Scientist: A tryptophan on one of the target's strands stands out, offering both a broad ring and a hydrogen-bond donor. The target is a cellulose-binding domain-containing protein from the Mycobacterium ulcerans group: MLNGESCTSAPDLAPASAPPPPSADDAAATLAVISQWNTGFVANYEIANTGSTALDGWKLEFDLPADESVTRAWSSKLSKTGTHYVLTPESYNTTIAPGSSGTVGFQAAQTSTYSAPANCQLNGKTCGDGPAPTASVRH

The starting binder is this nanobody: EVQLVESGGGLVQAGGSLRLFCAASGFTVSDYYMAWLRQAPGKRREWVALIIDGDLTFYADSVKDRFTISRDNAKNTVSLQMNSLKPEDTAIYFCARYIEGGRLLWGQGTQVTVSS

This is the structural model for those sequences.
Amino acid sequence: MLNGESCTSAPDLAPASAPPPPSADDAAATLAVISQWNTGFVANYEIANTGSTALDGWKLEFDLPADESVTRAWSSKLSKTGTHYVLTPESYNTTIAPGSSGTVGFQAAQTSTYSAPANCQLNGKTCGDGPAPTASVRH
Amino acid sequence: EVQLVESGGGLVQAGGSLRLFCAASGFTVSDYYMAWLRQAPGKRREWVALIIDGDLTFYADSVKDRFTISRDNAKNTVSLQMNSLKPEDTAIYFCARYIEGGRLLWGQGTQVTVSS
Repeated sequence: MLNGESCTSAPDLAPASAPPPPSADDAAATLAVISQWNTGFVANYEIANTGSTALDGWKLEFDLPADESVTRAWSSKLSKTGTHYVLTPESYNTTIAPGSSGTVGFQAAQTSTYSAPANCQLNGKTCGDGPAPTASVRH
Repeated sequence: EVQLVESGGGLVQAGGSLRLFCAASGFTVSDYYMAWLRQAPGKRREWVALIIDGDLTFYADSVKDRFTISRDNAKNTVSLQMNSLKPEDTAIYFCARYIEGGRLLWGQGTQVTVSS
């Protein structure tokens, strides 16, 4: 088995006299529901750095419907405004190395049928669509 | 190589107790979310219990307050203490490790049969 992070995404831009600004293509956040019961669920966000430089500082935001609410989070600091939630790093996971991922999680209450978090943003950009790169699947 | 080996299953009377064990090799159990799932005859595999960072634990409603998931980092094992067993708890029980994307690696399972 190999953790092979040799997967590549779209071609990188050529070097310029100043480095290009970071883009949404350099990072992604992917939701996974871990556990679910009648009155709540546990979910993870996997924050993947698909770029070539360290992701230094991240801010993950999402909305929940009014009948769901985050009751605790781990590996992140939680804040809430209405139905909008913000997760920011702890001291030990502020930086995600190139080709690596960090995992954060939360427990939420629900009072009716599960609805997924919506409007996910990572550092102000749409979280992207797809799983974090699967390091050891092949290549 | 990564392996999960479940043990401790068997036949038990309703109202009884049983403790399942999951021996892990090829990785350290404290570095991963670990879970127990079960599959009853003719049913989908269902989540039973989860243990995560800081030994936070979560349970399916059907087993809450009767089952306890725990881990022993020195032995690299995960356990499921099952008390007040009911015939509805009859299933093959699987130990699982979560990997990226919420996918699971699991072992071969251990049969638990609860007679009335």

Colleague: That tryptophan is the target's W74, numbering sequentially along each chain. The structures and binding effects are all predictions, and they may be mistaken.

Scientist: Take the replacement Y59A in the binder's CDR2. The tyrosine only grazes the target's W37. What happens?

Colleague: Predicted binding is weaker, and the mutant has no reliable pose. So faint a contact doesn't explain that; perhaps the ring supports the nanobody's own structure.

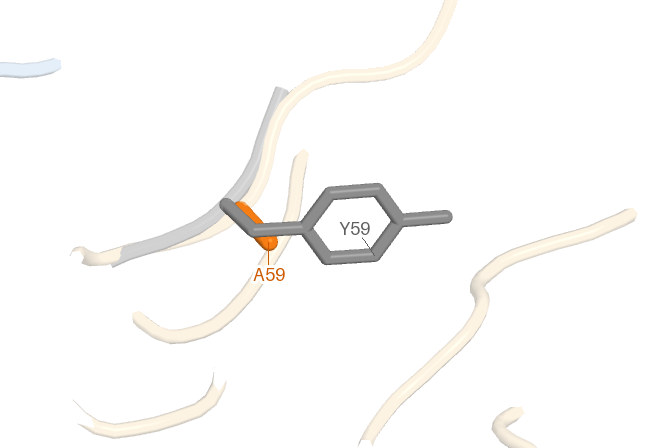
Y59A on the earlier pose, with no target residue near enough to draw; close-ups show old side chains in gray, new ones in orange and target residues in blue. In every panel, a dashed line is a polar contact in that particular model; only those that persist from model to model count as bonds in the text.

Scientist: What about Y33N, I52L and F58V? In CDR1, Y33 rests against the target's I34 and N44 and hydrogen-bonds to N44 and W74. In CDR2, I52 meets W74, and F58 covers the target's W37, V42 and Q107.

Colleague: Predicted binding is much weaker, with no dependable pose. Losing two well-placed rings is a likely cause, though the three replacements can't be separated here.

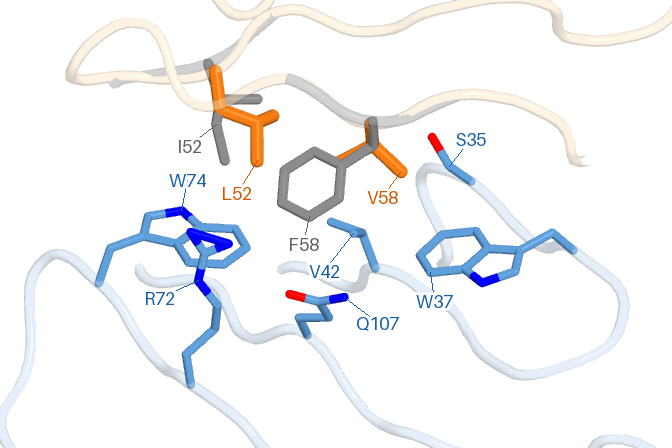
F58V and I52L on the earlier pose, with target residues including W37, V42 and W74.

Scientist: And L56F, F58L and R103K? L56 leans on the target's R72, F58 covers that W37 patch, and R103 in CDR3 brushes the target's T134.

Colleague: This mutant has weaker predicted binding and an uncertain placement. Leucine may cover the patch less well than a flat ring, but the other replacements could contribute.

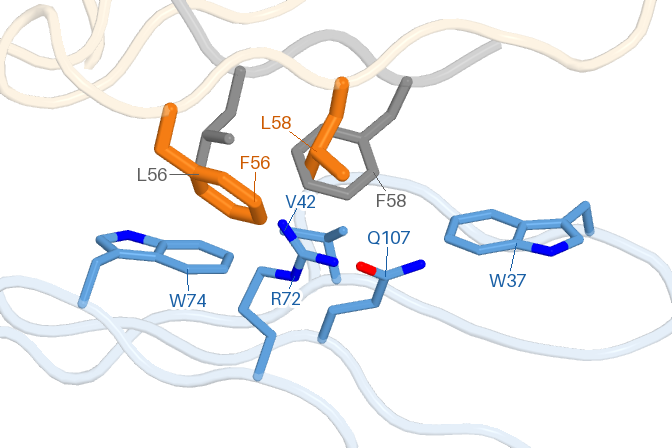
F58L and L56F with the target's W37, V42, R72, W74 and Q107.

Scientist: Suppose CDR2 takes D53N, G54L and L56W. D53 skims the target's W74, G54 has no lasting contact, and L56 lies against the target's R72.

Colleague: Predicted binding is stronger, so this becomes the current lead. The pose shifts: L54 reaches the target's W74, W56 spans R72 and W74, and N53 makes no consistent contact. Burying more of the target's tryptophan probably helps, and an indole suits arginine's flat, charged end, but the gain belongs to the set.

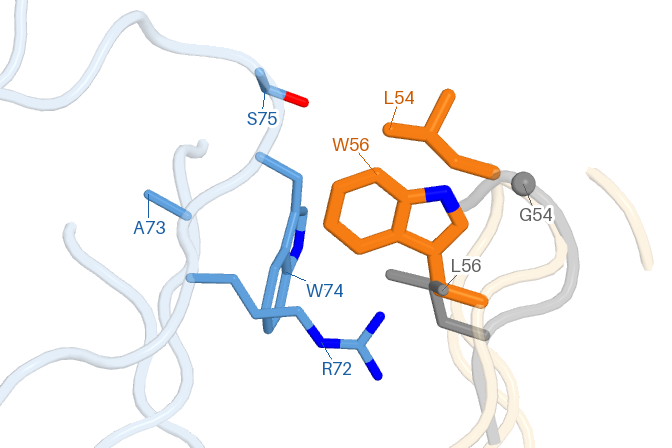
L56W and G54L beside the target's R72, A73, W74 and S75.

Scientist: On that lead, what do D55G, E100G and L104W do? D55 in CDR2 and L104 in CDR3 have no regular contacts, while E100 in CDR3 sits near the target's E46.

Colleague: They give stronger predicted binding, and all three join the current lead. Neither glycine keeps a contact, but W104 settles on the target's I34. The pose moves, and the binder's Y98 loses its hydrogen bond to the I34 backbone. Relieving repulsion between the glutamates and adding nonpolar cover could each outweigh that loss.

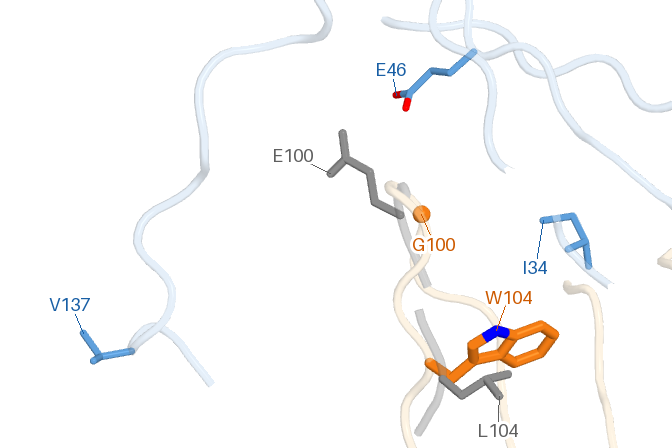
L104W and E100G with the target's I34, E46 and V137.

Scientist: How about I52L, L54I and Y59V? I52 and L54 both press on the target's W74, and Y59 grazes its W37.

Colleague: Here predicted binding is weaker. All three new side chains keep the same partners, so the contacts offer no explanation. Altered branching or the missing tyrosine ring might matter.

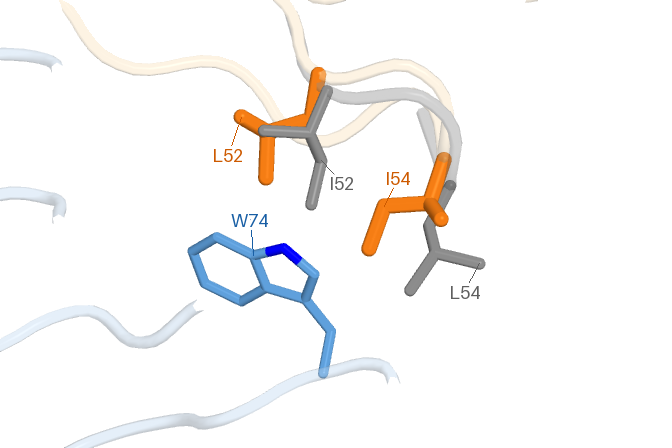
I52L and L54I next to the target's W74.

Scientist: Consider D31N, L54E and W56I. D31 in CDR1 has no stable contact, L54 touches the target's W74, and W56 lies across R72 and W74.

Colleague: The mutant comes out with far weaker predicted binding. In a shifted pose, N31 still has no partner, E54 lies against the target's W74, and I56 retains only R72. A charge against the ring and reduced cover over it are both plausible costs.

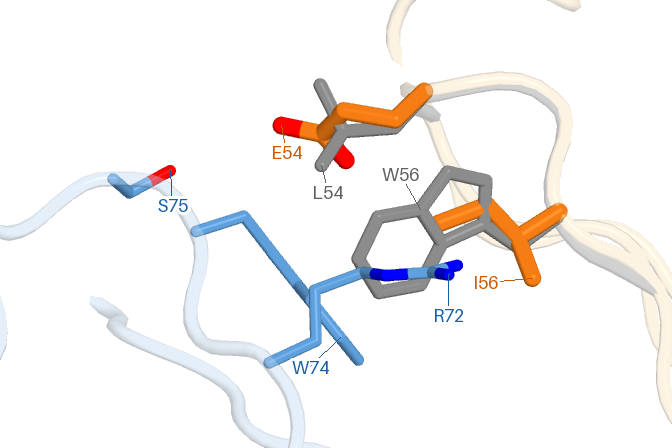
W56I and L54E with the target's R72, W74 and S75, the old binder overlaid on the new pose.

Scientist: What of L50F alone? That CDR2 leucine fits against the target's I34 and V42.

Colleague: Predicted binding becomes much weaker. F50 keeps those partners and adds the target's S35, but the pose moves and two framework residues lose hydrogen bonds: W47 to the target's S35, and D61 to its N38. The ring seems too bulky, levering its neighbours out of place.

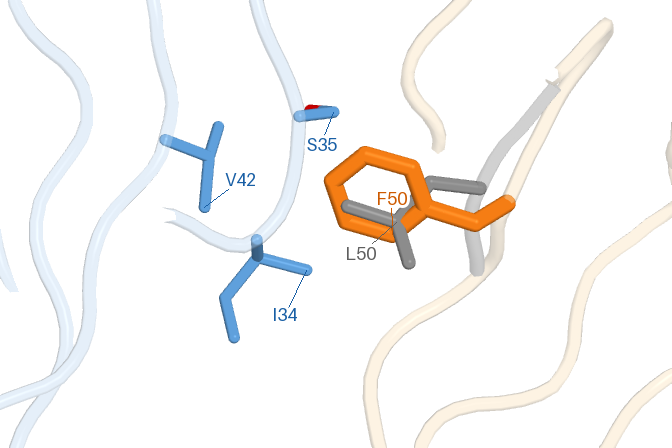
L50F with the target's I34, S35 and V42.

Scientist: Suppose L54G, W56L and W104L restore three starting residues. At present, L54 meets the target's W74, W56 meets R72 and W74, and W104 meets I34.

Colleague: The result is weaker predicted binding. L56 still reaches both partners, but G54 and L104 lose theirs. That suggests the larger side chains help as a group, without showing which matters most.

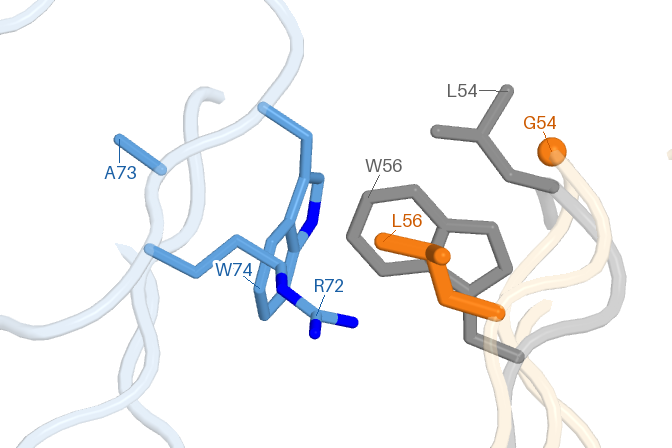
W56L and L54G beside the target's R72, A73 and W74.

Scientist: And Y98L in CDR3, where the tyrosine rests on the target's I34?

Colleague: Predicted binding is essentially unchanged, and the current lead keeps Y98. Leucine also sits against the target's I34, so nonpolar contact appears sufficient in this setting.

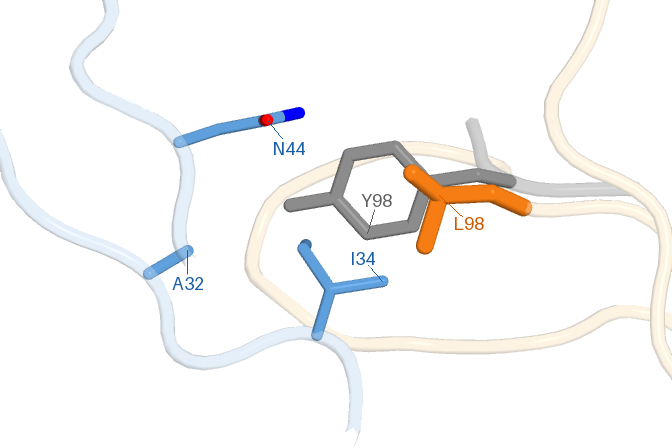
Y98L with the target's A32, I34 and N44.

Scientist: What about Y33Q, F58R and Y59K? Y33 now lies against the target's I34, N44 and W74, hydrogen-bonding to the latter two. F58 covers the target's W37, V42 and Q107, and Y59 brushes W37.

Colleague: Much weaker binding is predicted, with no trustworthy pose. Flexible polar or charged chains probably substitute poorly for rings on this largely nonpolar surface, though their individual effects are unresolved.

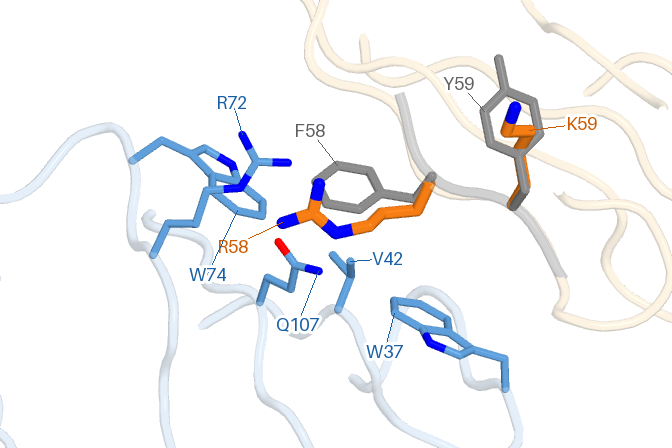
F58R and Y59K on the earlier pose, with target residues including W37, V42 and Q107.

Scientist: Then L50I, N53K and Y59A? L50 contacts the target's I34 and V42, while N53 and Y59 just skim its W74 and W37, respectively.

Colleague: Predicted binding is far weaker, and no convincing placement emerges. Y59A is already unfavorable alone in the starting design. Isoleucine's branch near the backbone may also fit badly at 50, but this mutant can't establish that.

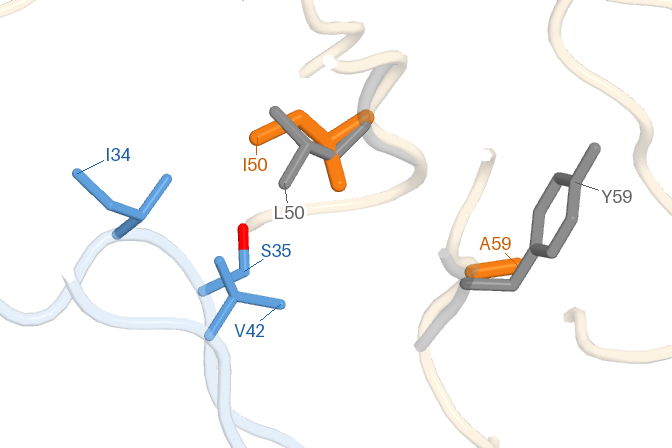
L50I and Y59A on the earlier pose, with the target's I34, S35 and V42.

Scientist: What does Y33N do by itself? The tyrosine touches the target's I34, N44 and W74, with hydrogen bonds to N44 and W74.

Colleague: That single replacement makes predicted binding much weaker and leaves the pose unresolved. Asparagine can form hydrogen bonds, but it probably lacks the reach and ring surface to serve these partners together.

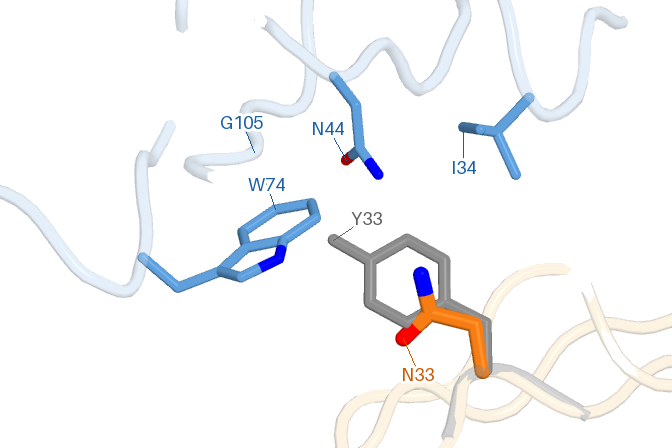
Y33N on the earlier pose, with the target's I34, N44, W74 and G105.

Scientist: How does G102R fare? This CDR3 glycine makes only glancing contact with the target's A32.

Colleague: Predicted binding is stronger, and the mutant becomes the current lead. As the pose adjusts, R102 lies against the target's A32 and hydrogen-bonds to the backbone of its L31. Arginine's long stem and polar tip seem to extend the interface where glycine offers no side chain.

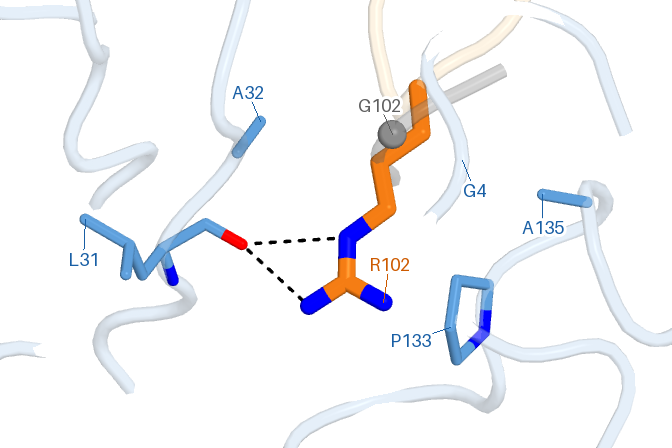
G102R with target residues including L31, A32, P133 and A135.

Scientist: And F58L alone, at the ring covering the target's W37, V42 and Q107?

Colleague: It gives much weaker predicted binding, without a credible pose. Being nonpolar is apparently not enough here; the patch seems to need phenylalanine's broad, flat face.

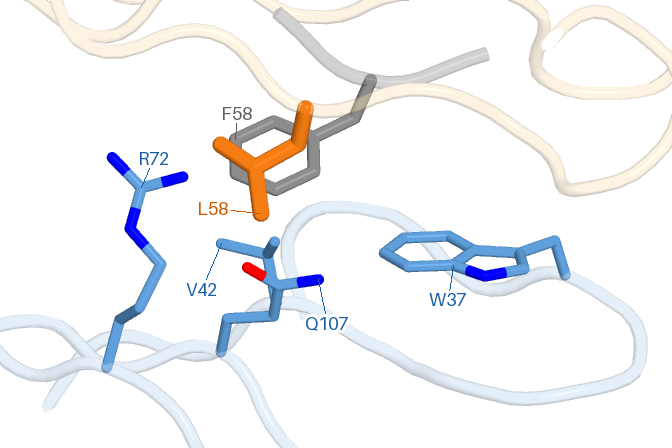
F58L with the target's W37, V42, R72 and Q107.

Scientist: What about L54I alone? The leucine rests against the target's W74.

Colleague: Predicted binding stays about level, so the current lead keeps L54. The pose shifts, but isoleucine still meets the target's W74, suggesting that either branched shape will do. The earlier loss with I52L, L54I and Y59V therefore more likely involves the other two replacements.

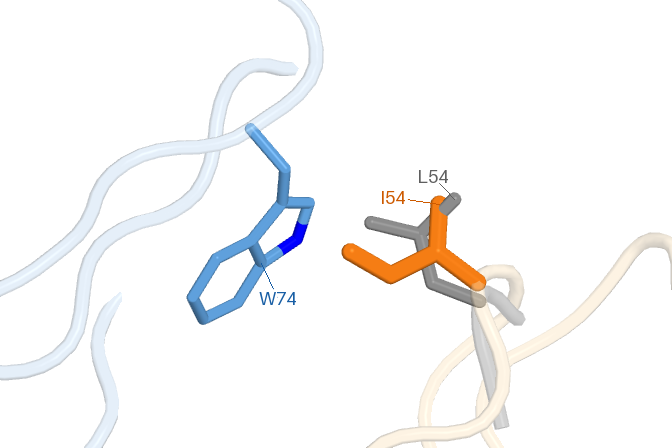
L54I beside the target's W74.

Scientist: Which design is best overall?

Colleague: The one carrying D53N, G54L, D55G, L56W, E100G, G102R and L104W. Its predicted binding is far stronger than the start's, and its interface is modelled with confidence. The target's E46 now accepts hydrogen bonds from the binder's Y98 and G101 backbone. The sequence is: EVQLVESGGGLVQAGGSLRLFCAASGFTVSDYYMAWLRQAPGKRREWVALIINLGWTFYADSVKDRFTISRDNAKNTVSLQMNSLKPEDTAIYFCARYIGGRRWLWGQGTQVTVSS

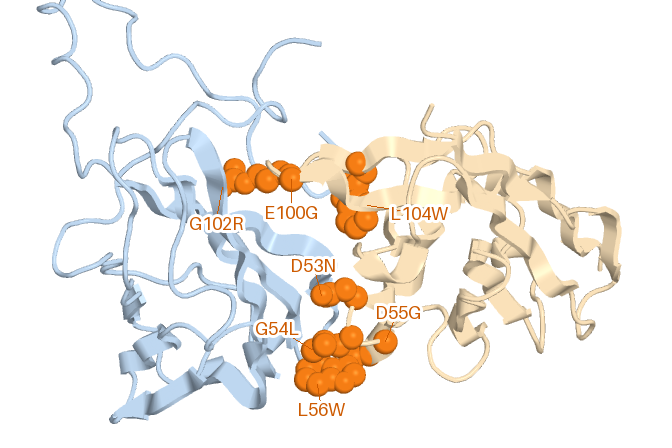
The final complex, with the target in pale blue, the binder in pale orange and side chains that differ from the start as orange spheres.

Scientist: So what does this target want from a binder?

Colleague: The predictions favor aromatic anchors: Y33 bridging the target's I34, N44 and W74, and F58 over its W37, V42 and Q107. A compact leucine at binder position 50 fits against the target's I34 and V42, leaving framework residues W47 and D61 their hydrogen bonds to the target's S35 and N38.

They also favor nonpolar cover around the target's W74, from I52, leucine or isoleucine at 54, and W56, which reaches the target's R72 too. In CDR3, R102 helps on its own, reaching the target's L31 backbone and A32. W104 over the target's I34 and an uncharged position 100 near its E46 look useful, though their support, like that for W56, comes from combined replacements.

The predictions argue against shrinking the rings at binder positions 33 and 58, crowding position 50, or stripping Y59 despite its faint contact. More tentatively, they disfavor an acidic side chain against the target's W74 or beside its E46.